# Mutations in a nanobody designed against bacterial thioredoxin

Target, bacterial thioredoxin: MKMVKYVESIDEFKEYVGSGKVVMDFYAEWCGPCKMLTPVLEEVSKKLEGQVRIVKCDIDKFPEIASAFKVMSVPTLIYFQDGKAITAMSGYMPEPQLLNWISEAQKKAA

Starting nanobody (the binder), numbered sequentially along the chain: QVQLVESGGGLVQVGGSLRLSCVVSGSDDDLFWVGWYRQAPGKRREMVADIFGPSLTTYAGSVKGRFTISRDNAKKTSYLQMNNVKPEDTGVYYCRLLDGREYWGQGTQVTVSS

The predicted pose of the binder on its target:
């Protein structure tokens, strides 16, 4: 299955971001731009299968996670590598820009 | 090479307090994911508390409100403040660091006497 994964617990969040390469999309159900970003994330997830995992975290369900990582607006994307938050981006972006952002984030982690 | 050394364990009376320390050497990085685990005789090692990222703290239900984890990245040290200890808190306490790899200390014994 190629679906974008969703955080369902704090322990699951830590498991997702604790190792490997992960883009975490912090979103809210009331957020229009977040809804526009979802299909873009699904396409990017397919293209990056086995390389970078795309995961979503609902800030209303997990306010303590959002607070800990200083998420101030939605959507906010944070790139994690091996448990460390490397860089963040706010707002909608189309697929080419998202792929480029992920590529640049990987270079920063190197 | 990364090494974790725990200290501060010992004998403590029920209701008393102890502060455990874990000094990390051999790492240039901040302690991004650091935690404390414990193992009682005949039981599996269990999570007690951890800090993930800048400030995300998690506690086992059995210690919430009594124990406090903290971290001093300048000293590369993690602390576990144990207050109002109970007999079931007896065990060997291990520091854990996850930083690309998993690292453990050798442990420090805490014994709660009645």
């Amino acid at each position: 299955m190629k679906m974008v994964k969703y955080v369902e617990s704090i322990d699951e969040f830590k498991e997702y971001v604790g190792s490997g390469k992960v883009v975490m999309d912090f979103y809210a159900e009331w957020c229009g731009p977040c809804k526009m970003l979802t299909p873009v994330l699904e396409e990017v997830s397919k293209k990056l299968e086995g390389q970078v995992r795309i995961v979503k975290c609902d800030i209303d369900k997990f306010p303590e996670i959002a607070s800990a990582f200083k998420v101030m607006s939605v959507p906010t994307l944070i790139y994690f590598q091996d448990g460390k938050a490397i860089t963040a981006m706010s707002g909608y972006m189309p697929e080419p820009q998202l792929l480029n952002w992920i590529s640049e984030a990987q270079k920063k982690a190197a | 090479q990364v090494q974790l050394v725990e200290s501060g364990g010992g004998l403590v009376q029920v209701g008393g307090s102890l502060r455990l320390s874990c000094v990390v050497s051999g790492s240039d990085d901040d302690l991004f994911w650091v935690g404390w685990y414990r193992q009682a005789p005949g039981k599996r090692r269990e999570m007690v508390a951890d800090i993930f990222g800048p400030s995300l703290t998690t506690y086992a239900g059995s210690v919430k409100g009594r124990f406090t984890i903290s971290r001093d990245n300048a000293k590369k040290t993690s602390y576990l403040q144990m207050n109002n200890v109970k007999p079931e808190d007896t065990g060997v306490y291990y520091c854990r660091l996850l930083d690309g790899r998993e690292y453990w200390g050798q442990g420090t014994q805490v014994t709660v006497s009645s």

All structures and binding outcomes here were computed, and none was measured experimentally.

## Phe32→Ser/Trp33→Tyr

In the binder's CDR1, Phe32 lay against target Gly83 and Lys84, and Trp33 against target Lys14 and Gly18. With serine and tyrosine in their place, predicted binding was weaker, and the starting sequence remained the working design. The mutant could not be placed reliably, perhaps because both substitutions removed aromatic surface.

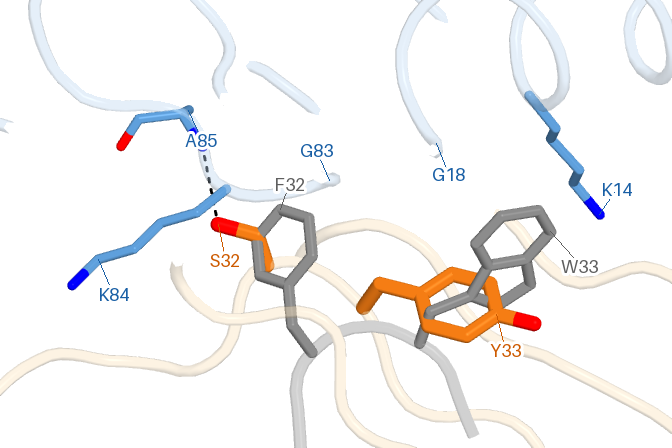
Phe32→Ser/Trp33→Tyr near target Lys14, Gly18, Gly83 and Lys84, with old side chains gray, new ones orange and target residues blue. Here and below, any dashes link polar atoms that lie close in one sampled model; the text follows the consensus of the predictions, so the two can differ.

## Pro54→Leu

Pro54, in CDR2, rested on target Phe69. Leucine was predicted to bind more tightly, and this mutant became the working design. Leu54 packed against target Ala68 and Lys70 and formed a backbone-to-backbone hydrogen bond with Ala68. Proline lacks an amide hydrogen and restricts the backbone, so its removal plausibly allowed this pairing. Meanwhile, binder Trp33 gained contact with target Gly83, and binder Phe32 left target Lys84.

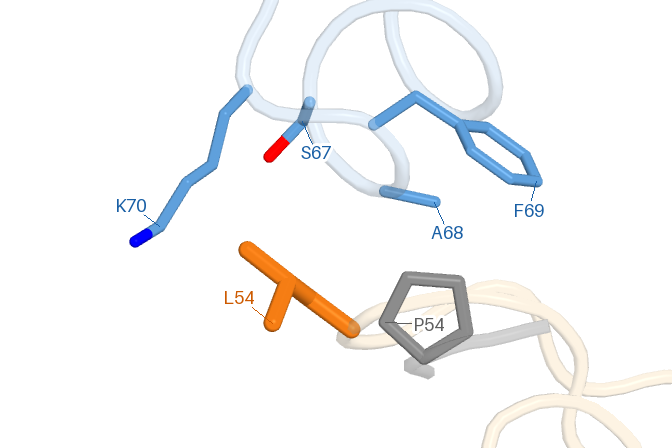
Pro54→Leu beside target Ala68, Phe69 and Lys70.

## Asp50→Asn/Gly53→Ser/Gly100→Lys

Asp50 of CDR2 formed a salt bridge with target Lys14. Gly53 grazed target Ala68 and Phe69, and Gly100, in CDR3, grazed target Asp82 and Lys84. Predicted affinity fell sharply on changing all three, and the mutant was discarded. No reliable complex emerged. Neutralizing the aspartate may have been costly, as may adding side chains at either glycine.

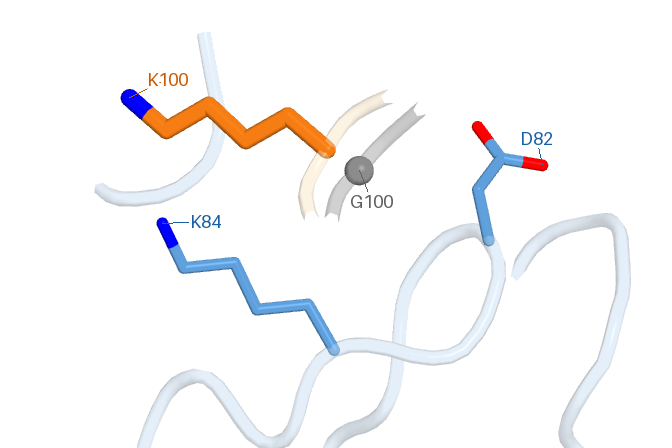
Gly100→Lys, overlaid on the earlier pose, near target Asp82 and Lys84.

## Asp50→Thr/Ser55→Gln/Leu98→Asp

This mutant again replaced the partner of target Lys14, along with two marginal contacts: CDR2 Ser55 by target Ser67 and Ala68, and CDR3 Leu98 by target Gly18, Asp82 and Gly83. It scored far below the working design and was dropped. Its position was uncertain, but threonine cannot form the salt bridge, and Asp98 might have been repelled by target Asp82.

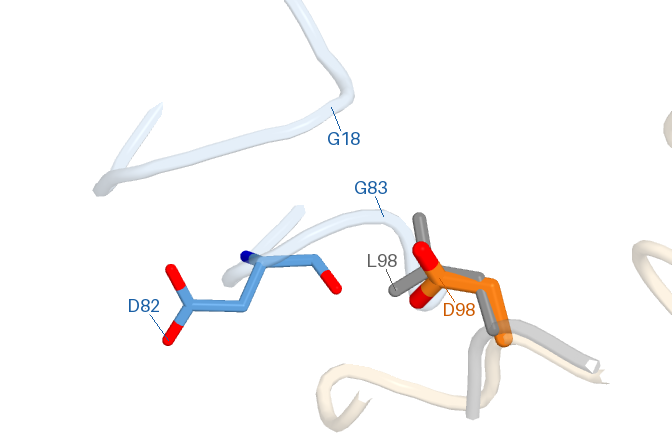
Leu98→Asp, overlaid on the earlier pose, near target Gly18, Asp82 and Gly83.

## Asp50→Tyr/Asp99→Ser

Binder Asp50 and Asp99 formed salt bridges with target Lys14 and Lys84, respectively. Exchanging them for tyrosine and serine was expected to reduce affinity greatly, so both were retained. The model found no dependable pose. Every mutant lacking Asp50 had fared badly, suggesting that its charge mattered, although it was never changed alone.

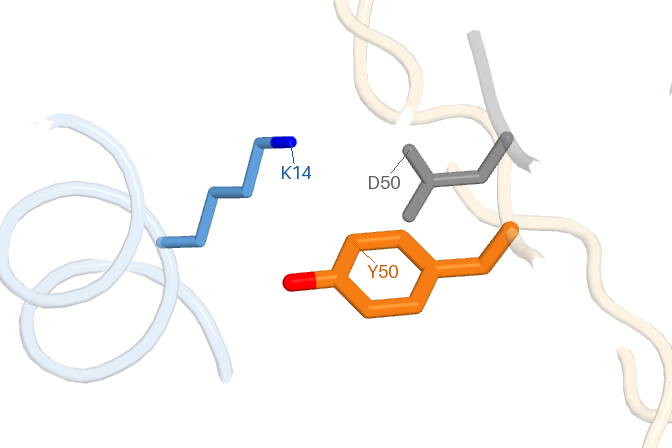
Asp50→Tyr beside target Lys14.

## Thr58→Lys

Thr58 of CDR2 was hydrogen-bonded to target Lys14. Lysine here was predicted to bind much more weakly and was not adopted. It reached target Asp11 to form a salt bridge, but the hydrogen bond was gone and binder Leu56 lost contact with target Phe13 and Ile65. An exposed ion pair apparently could not repay those losses, particularly with a positive charge introduced near Lys14.

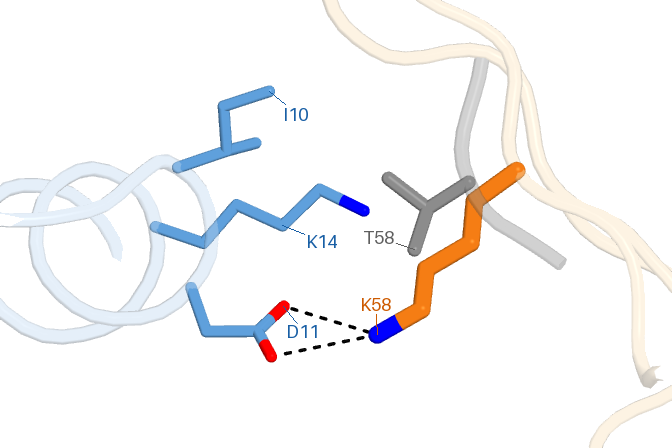
Thr58→Lys near target Ile10, Asp11 and Lys14.

## Asp29→Gln/Phe52→Ser

CDR1 Asp29 made a salt bridge with target Lys84, while CDR2 Phe52 packed among target Phe13, Lys14, Val17 and Phe69. With glutamine and serine there, predicted affinity fell steeply, and the working design stood. No trustworthy pose was obtained. Serine would leave that largely hydrophobic patch uncovered, though the lost charge could also have contributed.

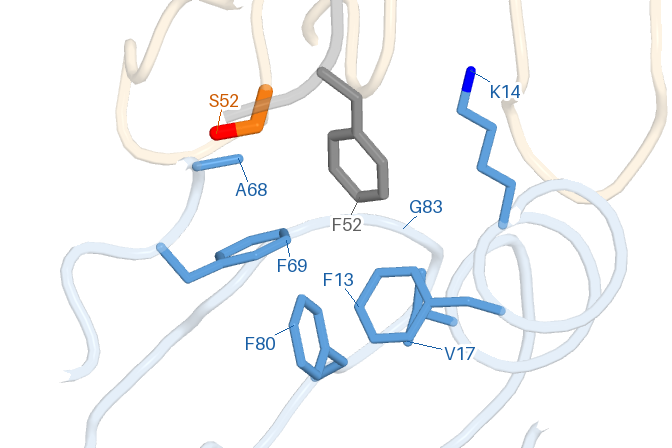
Phe52→Ser among target Phe13, Lys14, Val17 and Phe69.

## Gly53→Arg/Gly100→Pro

Binder Gly53 only brushed target Ala68 and Phe69, as Gly100 did target Asp82 and Lys84. The arginine and proline mutant had much weaker predicted binding and was set aside. It could not be positioned with confidence. Glycine permits close approach and unusual backbone angles, which a bulky arginine or rigid proline may have prevented.

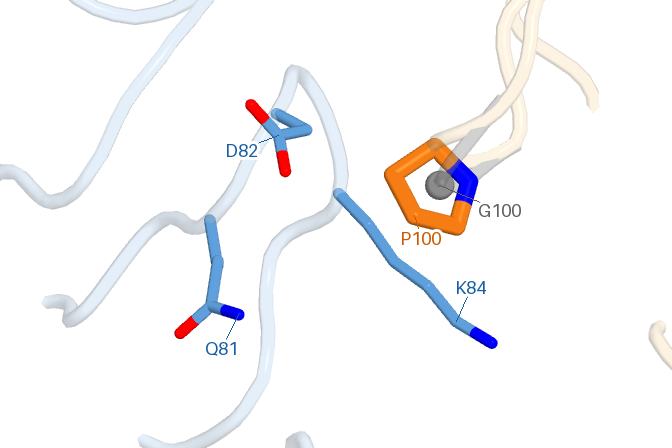
Gly100→Pro, overlaid on the earlier pose, near target Gln81, Asp82 and Lys84.

## Leu56→Phe

In the working design, CDR2 Leu56 nestled against target Ile10, Phe13, Glu64 and Ile65, all helical residues. Phenylalanine scored far below it, and leucine was kept. The mutant had no convincing pose. Since both residues are hydrophobic, shape was the likely problem, with a broad ring fitting poorly where a branched chain had sat.

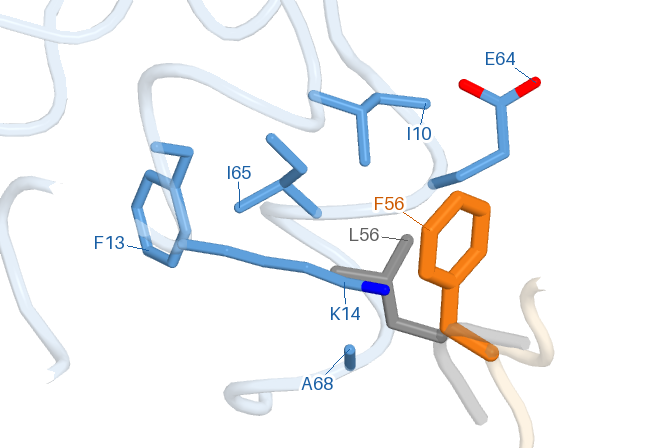
Leu56→Phe among target Ile10, Phe13, Glu64 and Ile65.

## Trp33→Gln

Binder Trp33 now spanned target Lys14, Gly18 and Gly83. Glutamine was expected to reduce affinity and was not carried forward. It still touched Gly83 and hydrogen-bonded to its backbone, but binder Phe52 lost target Phe13 and Phe69, and binder Thr58 lost its bond to Lys14. The large indole therefore seemed to help seat CDR2 as well as make its own contacts.

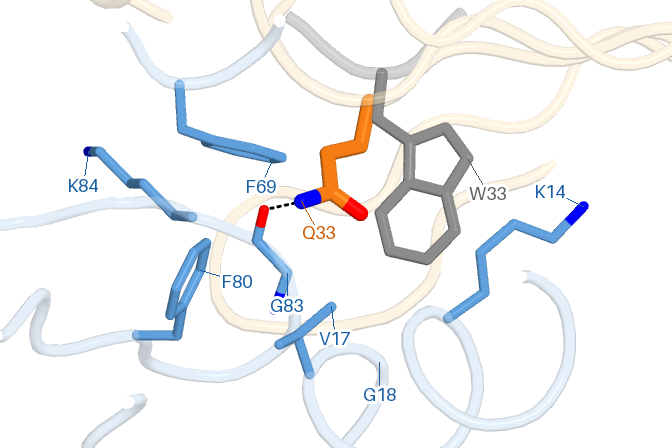
Trp33→Gln near target Lys14, Gly18 and Gly83.

## Leu98→Thr/Asp99→Asn

In CDR3, Leu98 made only glancing contact with target Gly18, Asp82 and Gly83, whereas Asp99 was salt-bridged to target Lys84. Predicted affinity rose with threonine and asparagine, making this the working design. Thr98 packed on Gly83, and Asn99 lay against Lys84 without an ion pair. That bridge was thus dispensable here, perhaps because binder Asp29 also engaged Lys84. The smaller threonine may have fitted the target loop better, but neither mutation was tested alone.

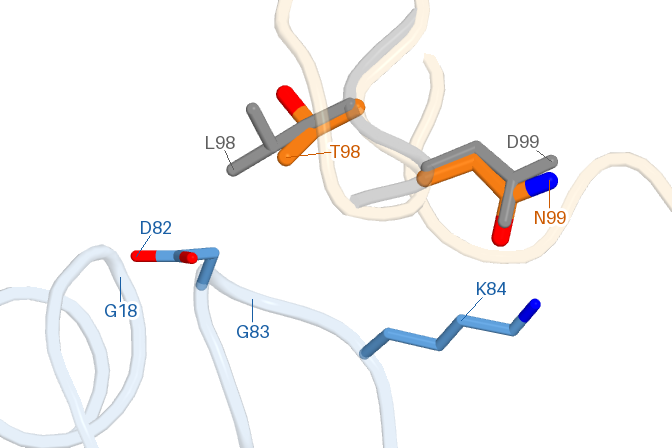
Leu98→Thr/Asp99→Asn near target Gly18, Asp82, Gly83 and Lys84.

## Phe32→Asp/Val34→Ile/Leu54→Val

By this stage binder Phe32 lay on target Phe69, and Val34, also in CDR1, had no persistent target contact. Leu54 packed on target Ala68 and Lys70 and bonded to the Ala68 backbone. The triple mutant scored above the working design and replaced it. Val54 kept both interactions with Ala68 but not the Lys70 contact, while neither Asp32 nor Ile34 steadily touched the target. These contacts did not explain the gain, though they showed that position 32 need not be aromatic.

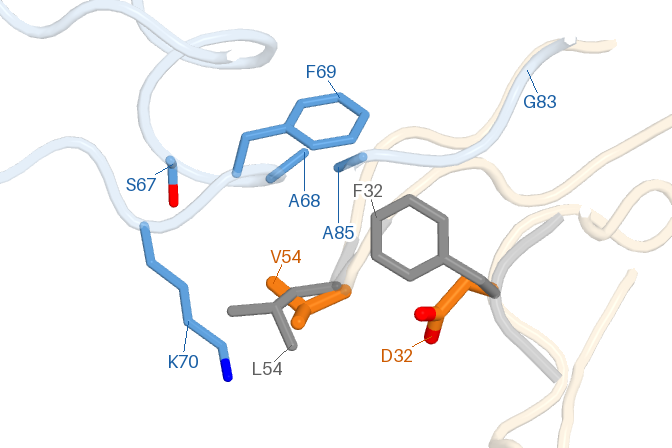
Leu54→Val and Phe32→Asp, with target Ala68, Phe69, Lys70 and Gly83.

## Gly53→Phe/Leu56→Glu/Thr58→Phe

All three mutations lay in CDR2. Gly53 skimmed target Ala68 and Phe69, Leu56 packed against target Ile10, Phe13, Glu64 and Ile65, and Thr58 bonded to target Lys14. Predicted binding was far weaker, and the mutant was abandoned. No credible complex was found. Glu56 would put a charge on a hydrophobic surface near target Glu64, while the rings could crowd position 53 and would remove the hydroxyl at 58.

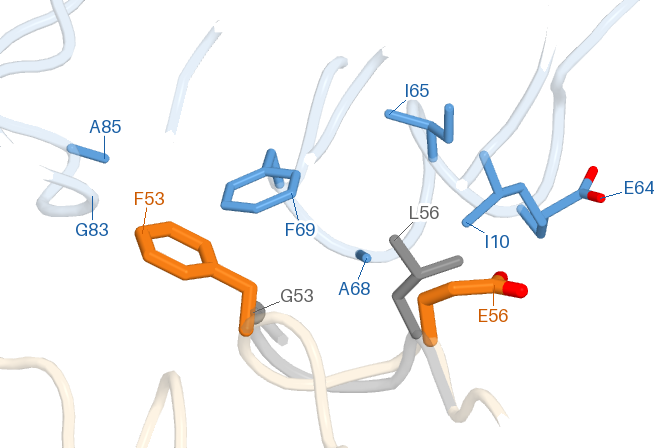
Leu56→Glu and Gly53→Phe, overlaid on the earlier pose, near target Ile10, Glu64, Ile65, Ala68 and Phe69.

## Asp29→Asn/Ser55→Val

Binder Asp29 still formed its salt bridge with target Lys84, and Ser55 lightly touched target Ser67 and Ala68. Asparagine and valine together were expected to reduce affinity severely and were not kept. The pose was unresolved. With position 99 already neutral, Lys84 may have lost its remaining acidic partner, or the branched valine may have strained CDR2.

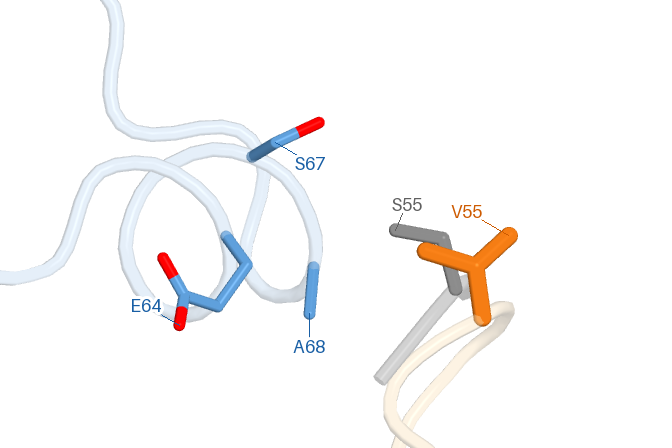
Ser55→Val near target Glu64, Ser67 and Ala68.

## Trp33→Leu/Ser55→Thr

Binder Trp33 covered target Lys14, Gly18 and Gly83, while Ser55 sat at the edge of target Ser67 and Ala68. The mutant carrying leucine and threonine was predicted to bind far more weakly and was dropped. It lacked a reliable pose. Like tyrosine and glutamine, leucine probably could not match the reach of the indole, although Thr55 may have shared the cost.

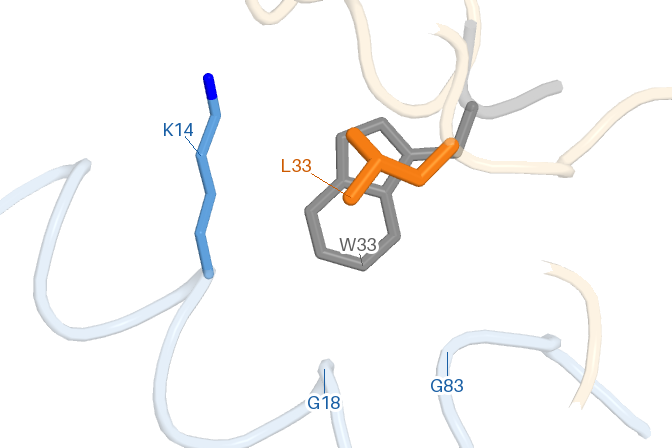
Trp33→Leu near target Lys14, Gly18 and Gly83.

## Asp29→His/Asn99→Gln/Gly100→Lys

These binder positions surrounded target Lys84: Asp29 formed the salt bridge, Asn99 now touched it only faintly, and Gly100 grazed it along with target Gln81 and Asp82. Predicted affinity fell a long way, leaving the working design unchanged. The model could not settle on a complex. Removing an acid and adding a lysine plausibly made this region less hospitable to Lys84.

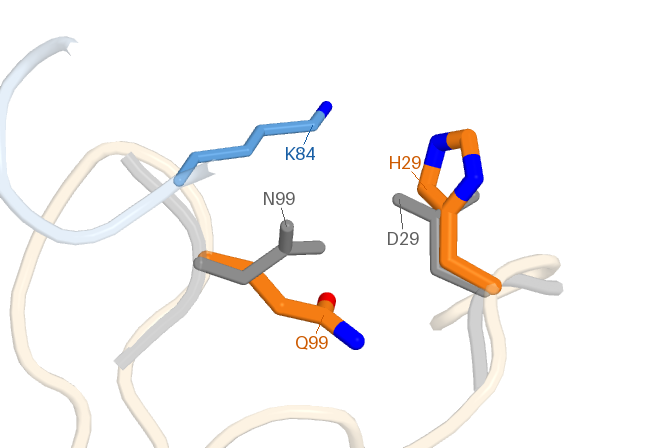
Asp29→His and Asn99→Gln, overlaid on the earlier pose, beside target Lys84.

## Gly53→Glu

Binder Gly53, in slight contact with target Ala68 and Phe69, was here changed alone. Glutamate scored far below glycine and was rejected. It packed on Phe69, but neighboring Val54 lost its backbone hydrogen bond to Ala68. A side chain at 53 probably displaced or reshaped the loop, which would also fit the results for mutants containing serine, arginine or phenylalanine there.

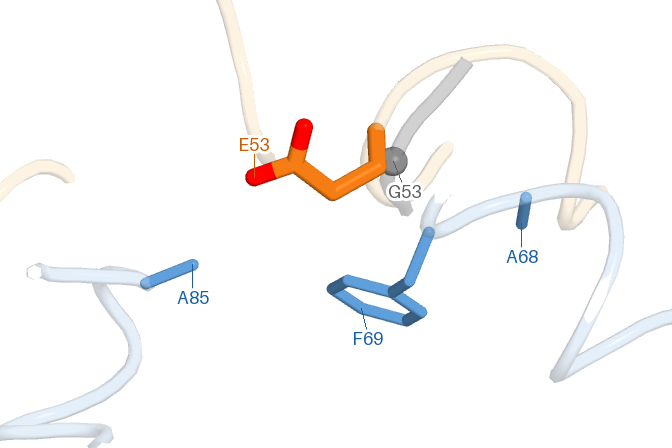
Gly53→Glu near target Ala68, Phe69 and Ala85.

## Thr58→Val/Asn99→Ile

Binder Thr58 hydrogen-bonded to target Lys14, and Asn99 brushed target Lys84. With valine and isoleucine, predicted binding was much weaker, so neither was retained. No dependable pose resulted. Valine resembles threonine but lacks its hydroxyl, pointing to the lost hydrogen bond, although a hydrophobic residue at 99 may also have been unfavorable.

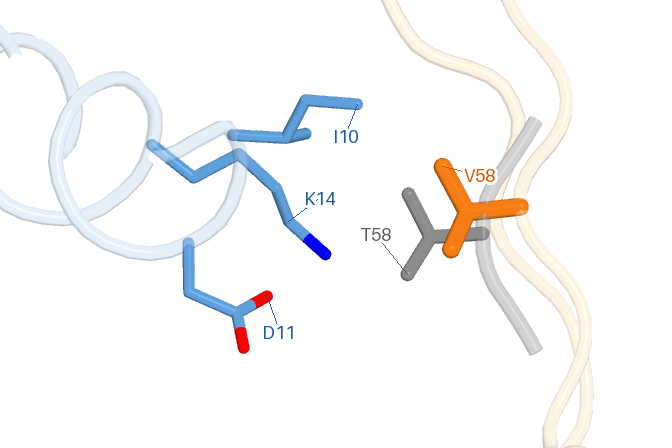
Thr58→Val near target Ile10, Asp11 and Lys14.

## Ser55→Arg/Gly100→Tyr

Binder Ser55 had slight contact with target Ser67 and Ala68, and Gly100 with target Gln81, Asp82 and Lys84. Arginine and tyrosine at these sites were expected to reduce affinity greatly, and the mutant was discarded. Arg55 merely grazed Ala68, while Tyr100 packed against target Lys84 and Ile86. The contacts offered no clear explanation, though either substitution could have altered its loop's preferred shape.

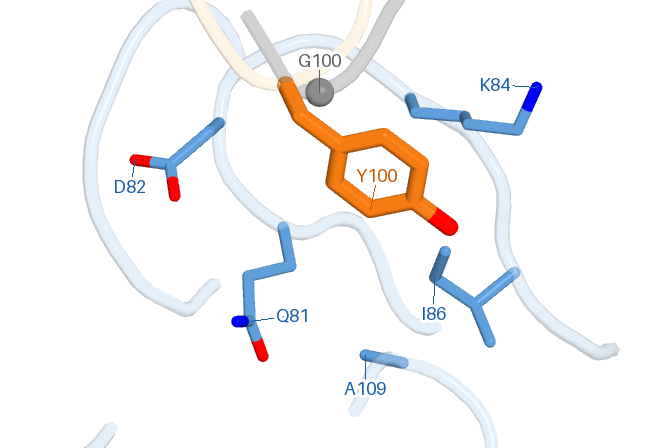
Gly100→Tyr near target Gln81, Asp82, Lys84 and Ile86.

## The final design and what the predictions favor

The best design carried Phe32→Asp/Val34→Ile/Pro54→Val/Leu98→Thr/Asp99→Asn. It was predicted to bind far more tightly than the starting nanobody, with a confidently modelled interface.

Final sequence: QVQLVESGGGLVQVGGSLRLSCVVSGSDDDLDWIGWYRQAPGKRREMVADIFGVSLTTYAGSVKGRFTISRDNAKKTSYLQMNNVKPEDTGVYYCRLTNGREYWGQGTQVTVSS

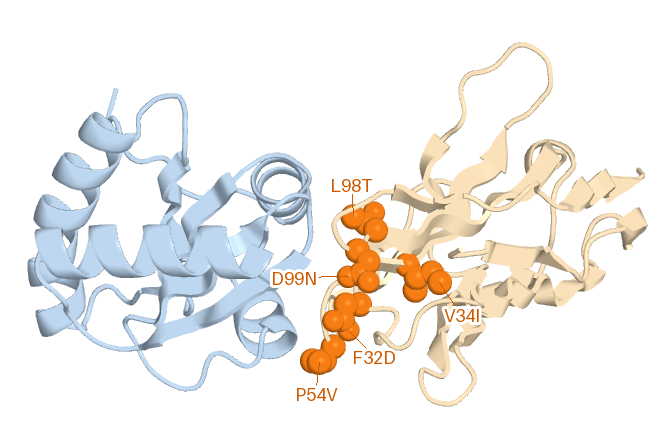
The final complex, with the target pale blue, the binder pale orange and side chains that differ from the start as orange spheres.

The predictions favored a binder that covered the target's helical hydrophobic patch with closely fitting side chains: phenylalanine at 52 on target Phe13, Val17 and Phe69, and leucine at 56 on target Ile10, Phe13, Glu64 and Ile65. Tryptophan at 33 spanned target Lys14, Gly18 and Gly83, with threonine at 98 also on Gly83. Glycine at 53, followed by valine or leucine rather than proline, allowed backbone pairing with target Ala68.

The target's lysines were best met by polar partners: binder Asp50 and Thr58 for Lys14, and binder Asp29 for Lys84, while position 99 could be neutral asparagine. Support for Asp29, Asp50 and Phe52 came only from combined mutations, as did the preference for small residues at 55 and 100.

The changes to avoid were a smaller residue at 33, a side chain at 53, a ring at 56, loss of the hydroxyl at 58, and removal of the acids at 29 or 50. A new contact did not improve predicted binding when it came at the expense of the existing CDR2 interactions.